Scientist: The target is acyl carrier protein from an Omnitrophica bacterium: MGTKEEVVSLICEVFDVKEDEVNMDVSLYDSLGVDSTEMVELRVAINKKLGINLSQGEISNRHTPNQIIEIVEKKKSS

The starting binder is a nanobody: QVQLQESGGGLVQPGGSLRLSCAASGSISSDYVVGWYRQAPGKQREPVAISYVDGSPTYAEPVKGRFTISRDNAQNKVYLQMNSLKPEDTAVYYCWLGLRDERRSSWGQGTQVTVSS

Folding the sequences together gives this model.
Amino acid sequence: MGTKEEVVSLICEVFDVKEDEVNMDVSLYDSLGVDSTEMVELRVAINKKLGINLSQGEISNRHTPNQIIEIVEKKKSS
Amino acid sequence: QVQLQESGGGLVQPGGSLRLSCAASGSISSDYVVGWYRQAPGKQREPVAISYVDGSPTYAEPVKGRFTISRDNAQNKVYLQMNSLKPEDTAVYYCWLGLRDERRSSWGQGTQVTVSS
């Protein structure tokens, strides 16, 4: 399972939405109304599932799912 | 649940123009984000234009300066004005609407745009 699929799956799980409700090109705030507390939950879930260490603020609700995937991919490479 | 229906597609010559329309039906009681996407044969669906809650637009690079997204909130319609059309714009065009406060979204069924001489 690639990074894209893993991140989208976690977005669906954490925010309780279906995959077809995730717009890859609109921010989580603009599309789903995700707040800062929910973004902490997503960050923790990503770190745990993927074994990486995103710091506070590296992802935010102003990021799109595509941007989050790009950030995660860069983190996995460093 | 919001239902979306696109219209205004068709066959047009290179350099021509089309105006796509997306009619939203159902209850829309919150702010929404709306966009146009396209899918050419053998390619993945890609964003074309997105209009945010505050009305600000973004455009994909290949269409900047040629396409304009607009909306009529009173009629629950969204438009894509497509000018200076190229054969590369040939695709099925879909509208998408996201109801931020309800965490729901909808896709239209698509309208074919063919740019050919």

Where do they meet?

Colleague: At an acidic patch of helices and loops. Numbering each chain sequentially, the target offers carboxylates such as E21, D30 and E38 alongside hydrophobic V17, V26 and L32. Every structure and effect on binding here is computed, not measured.

Scientist: What does S105K do in the binder's CDR3?

Colleague: It lowers predicted affinity. Serine only grazes target D20 and E21, and lysine might seem a natural partner for those acids. The mutant has no reliable pose, however, so contacts cannot explain the drop.

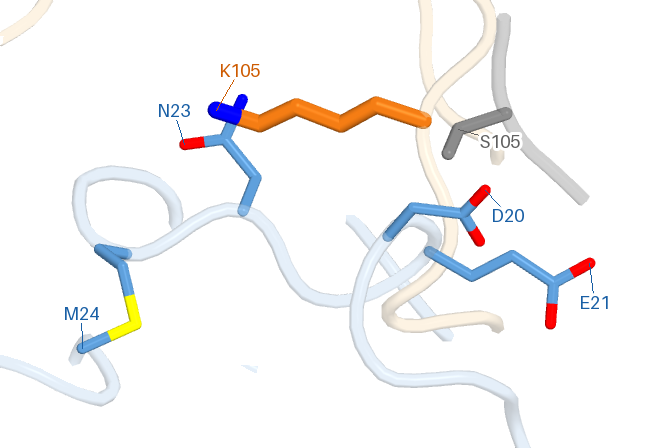
S105K near target D20 and E21, with the old side chain gray, the new one orange and target residues blue. Only one of the repeated predictions is pictured each time, with dashes for its possible hydrogen bonds; the discussion ignores those that don't recur across predictions.

Scientist: And I50R, in CDR2?

Colleague: It is less likely to bind, by the model. Isoleucine rests against target V26, whereas the arginine mutant cannot be placed confidently. A long, charged side chain probably suits that hydrophobic contact poorly.

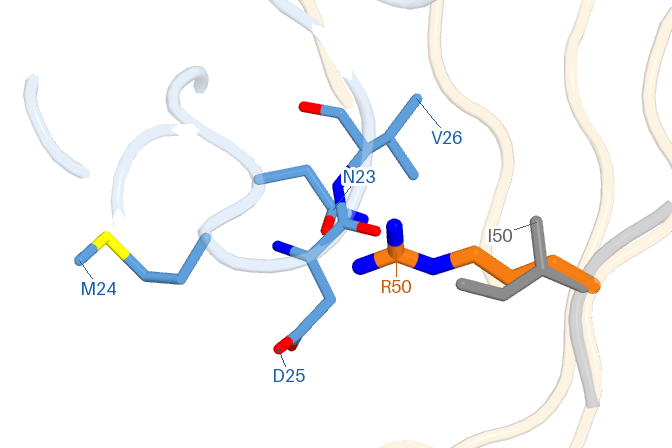
I50R beside target D25 and V26.

Scientist: What about V33T, in CDR1?

Colleague: Predicted affinity is much higher, making this the current lead. Valine lies against target V26 and D30; threonine, similar in size, has a hydroxyl and hydrogen-bonds to the D30 backbone. That may seat the whole binder better, since binder W96 gains contact with target S31, binder R103 with target V34, and binder S105 forms a backbone hydrogen bond to target E21.

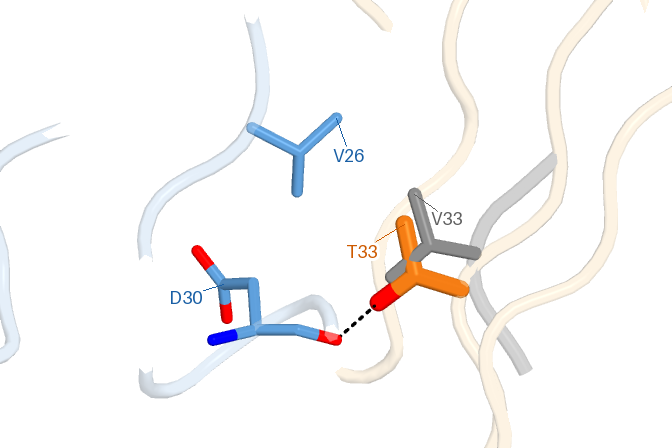
V33T with target V26 and D30.

Scientist: How does R100P in CDR3 fare on that lead?

Colleague: Predicted affinity is about the same, so the lead stays. Arginine hydrogen-bonds to target Y29, forms a salt bridge with D30 and touches G33. Proline keeps only packing against D30, suggesting that those polar bonds bring little net benefit.

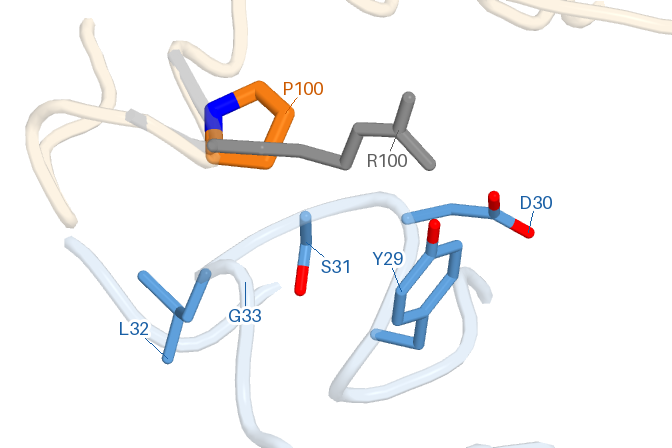
R100P with target Y29, D30 and G33.

Scientist: What happens with T33Y?

Colleague: The model makes it far less likely to bind, and its placement is uncertain. Tyrosine also has a hydroxyl, but its ring is probably too bulky to reproduce threonine's bond to the target D30 backbone.

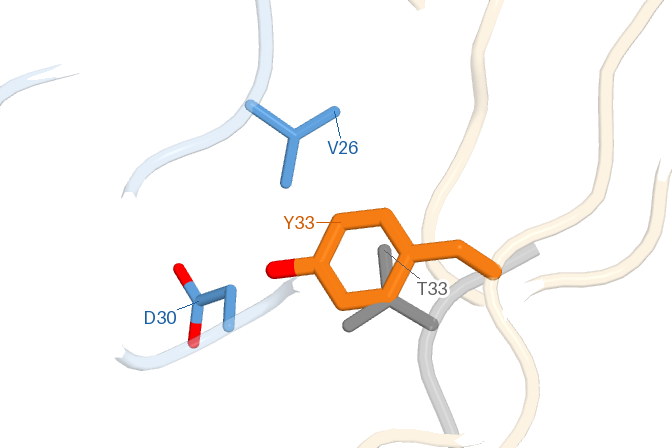
T33Y beside target V26 and D30.

Scientist: And R103S/R104L/S105K, along CDR3?

Colleague: Predicted affinity is much lower, with no dependable pose. In the lead, R103 lies against target V17, L32 and V34, bonds to the L32 and G33 backbone, and pairs with E38. Serine is too short to span all that. The mutant also replaces the lightly engaged R104 and the S105 that bonds to target E21, so no single mutation can be blamed.

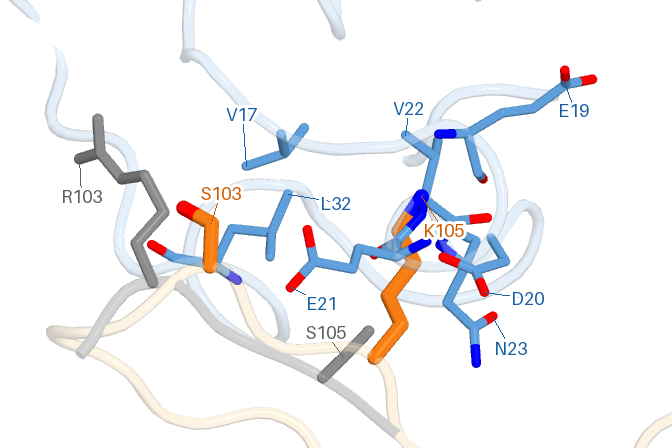
R103S and S105K with target V17, E21 and L32.

Scientist: What of Y52E/G98K/S105P?

Colleague: That mutant is far less likely to bind, by the model, and its contacts are unresolved. In CDR2, glutamate puts an acid where tyrosine leans on target D30. In CDR3, lysine adds bulk near target S31, and proline removes a backbone NH where serine bonds to target E21. Any of these could hurt.

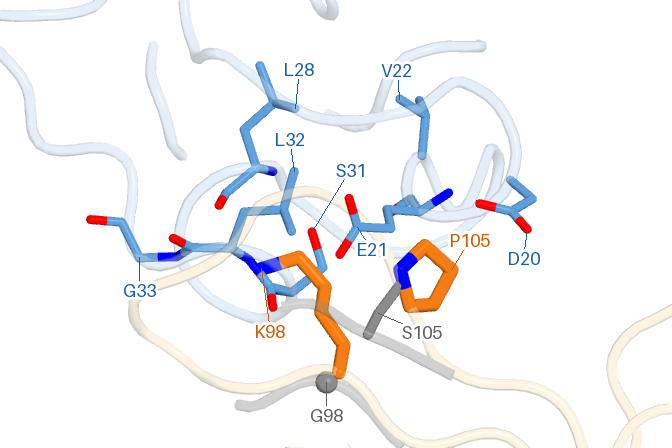
S105P and G98K with target E21, S31 and L32.

Scientist: What does S29G do in CDR1?

Colleague: Predicted affinity is higher, and it joins V33T in the current lead. Neither residue touches the target consistently, so contacts don't explain the gain. Glycine may let the loop adopt a more suitable shape.

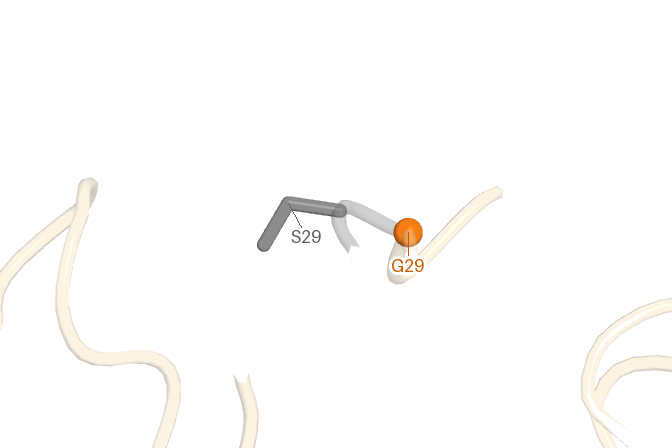
S29G, with no target residue close enough to draw.

Scientist: And R100P on this background?

Colleague: Predicted affinity is essentially unchanged, and the lead keeps arginine. Proline gives up the bonds to target Y29 and D30 and merely skims the stretch from Y29 to G33, so those bonds again look dispensable.

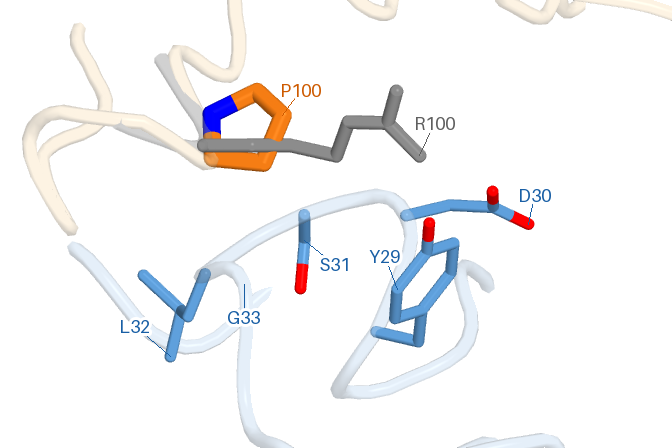
R100P beside target residues Y29 through G33.

Scientist: How about Y52W/R100F/R104K?

Colleague: Predicted affinity falls sharply, and no clear pose emerges. Tryptophan enlarges the ring beside target D30, and phenylalanine substitutes a ring for the arginine paired with that acid. In this lead, R104 forms a salt bridge with target E21 and bonds to the D16 backbone; lysine keeps the charge but may not manage both. Their separate effects are unknown.

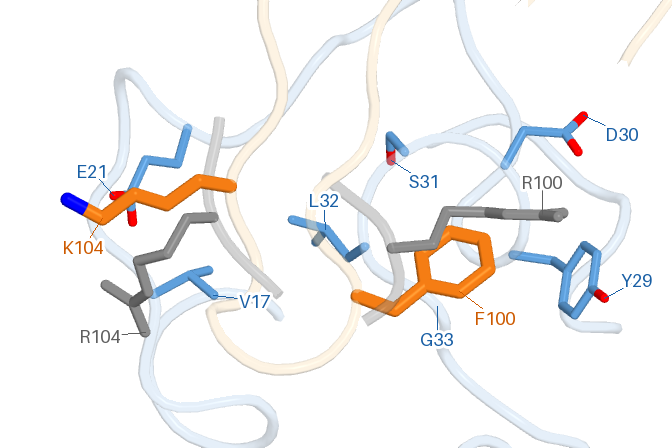
R100F and R104K with target E21, Y29 and D30.

Scientist: And D31N/V34A/R100P?

Colleague: It is more likely to bind, by the model, and all three mutations enter the current lead. Binder positions 31 and 34, in CDR1, make no stable target contact before or after. P100 only brushes the target, and binder S105 loses packing against target E21, so contacts leave the gain unexplained. Removing a negative charge may help against an acidic target, but neither CDR1 mutation appears alone.

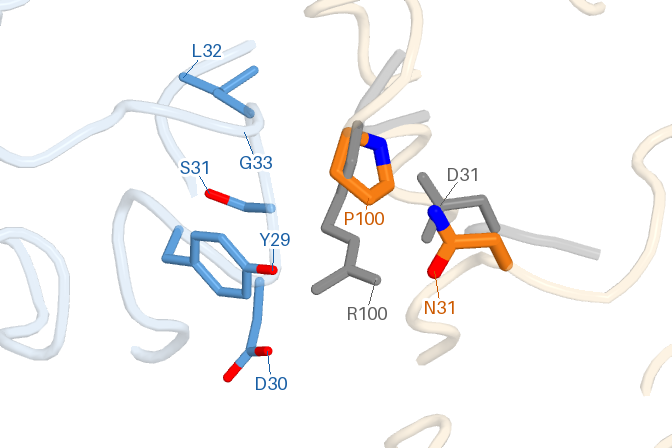
R100P and D31N, with target residues Y29 through G33.

Scientist: What comes of G98H?

Colleague: A much lower predicted affinity. Glycine just reaches target S31, and the histidine mutant has no trustworthy placement. There may be little room for a side chain, which also fits the earlier mutant containing G98K.

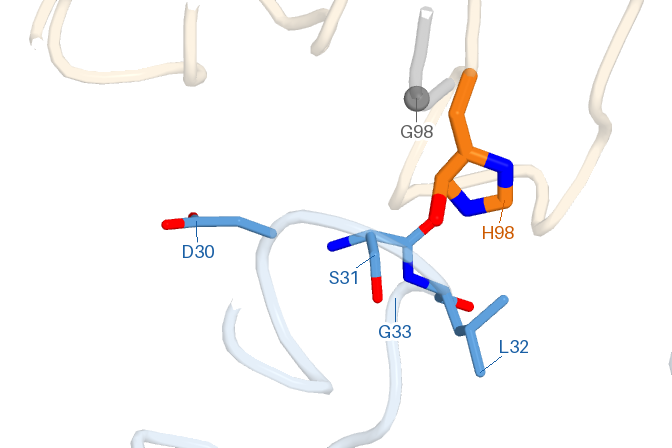
G98H near target S31 and L32.

Scientist: And W96S, in CDR3?

Colleague: By the model, it is far less likely to bind. Tryptophan covers target N23, V26 and S31. The mutant's pose is uncertain, but little serine presumably cannot replace that broad packing surface.

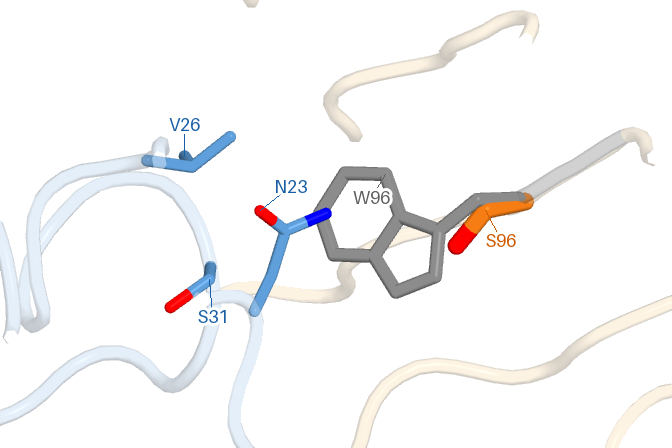
W96S with target N23, V26 and S31.

Scientist: What does Y52P do?

Colleague: It makes predicted affinity much lower. Proline still touches target D30, and some contacts appear elsewhere, but binder R103 loses target V34, and binder R104 loses its bonds to target D16 and E21. Losing the aromatic ring or constraining CDR2 may shift how the binder sits.

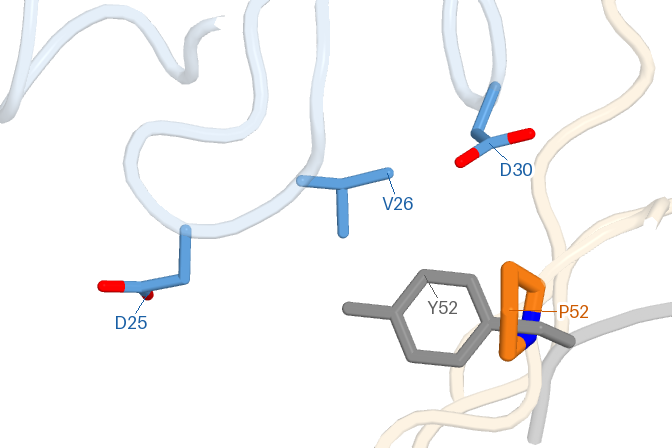
Y52P with target D25, V26 and D30.

Scientist: How does P100E fare?

Colleague: Predicted affinity drops steeply. Glutamate makes more contact than proline, pressing against target D30 and G33, but brings its negative charge close to D30. Repulsion would explain why arginine and proline are tolerated here while glutamate is not.

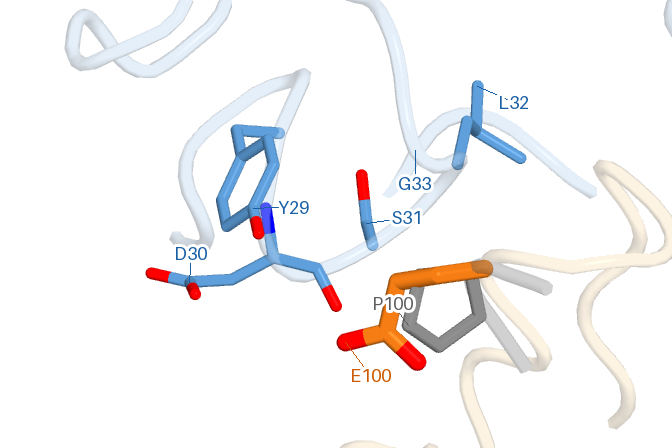
P100E beside target D30 and G33.

Scientist: And I50M/L99Q/R103Y?

Colleague: It is much less likely to bind, by the model, and has no convincing pose. Methionine changes the side chain facing target V26, and glutamine replaces a CDR3 leucine that grazes target S31. Tyrosine cannot supply arginine's salt bridge to target E38, a plausible cause, though not an isolated one.

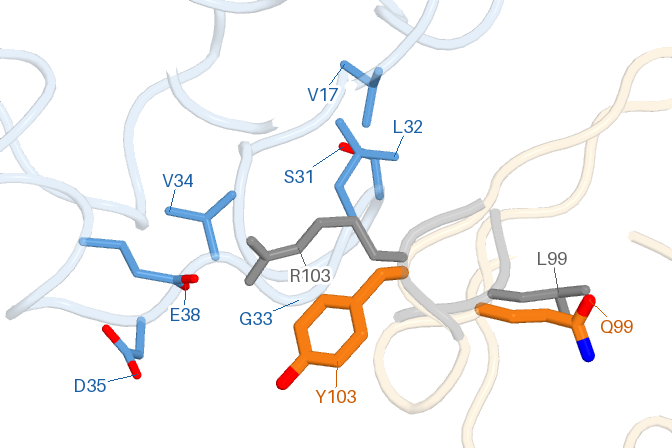
R103Y and L99Q with target V17, S31, L32 and E38.

Scientist: Which design comes out best overall?

Colleague: The one carrying S29G/D31N/V33T/V34A/R100P, with a confidently modelled interface and much higher predicted affinity than the start: QVQLQESGGGLVQPGGSLRLSCAASGSIGSNYTAGWYRQAPGKQREPVAISYVDGSPTYAEPVKGRFTISRDNAQNKVYLQMNSLKPEDTAVYYCWLGLPDERRSSWGQGTQVTVSS

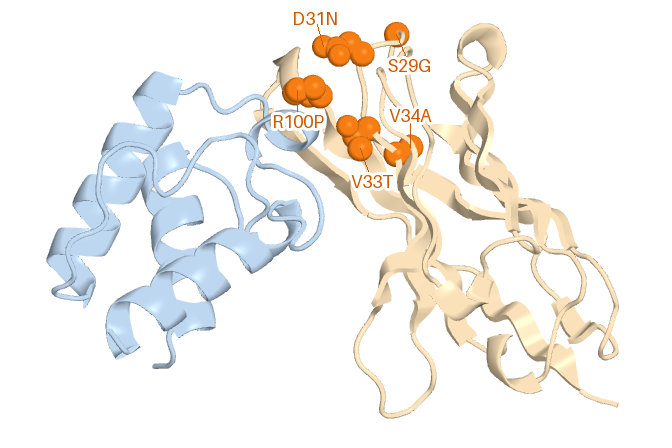
The final complex, with the target pale blue, the binder pale orange and side chains that differ from the start as orange spheres.

Scientist: So what does this target want from a binder?

Colleague: The predictions favor a small hydrogen-bonding threonine at binder position 33, facing the target D30 backbone. Around it they favor hydrophobic or aromatic packing: binder I50 and W96 against target V26, and binder Y52 against target D30. Binder R103 and R104 pair with target E38 and E21, respectively, while also bonding to backbone, although the case for keeping them rests on contacts and combined mutants. Binder S105 adds hydrogen bonds to target E21.

On the binder, the predictions also favor glycine at 29 and accept arginine or proline at 100. They disfavor bulk at 33 or 98, arginine at 50, proline at 52, serine at 96, lysine at 105 and glutamate at 100. Even on this acidic surface, positive charge appears useful only where the side chain fits.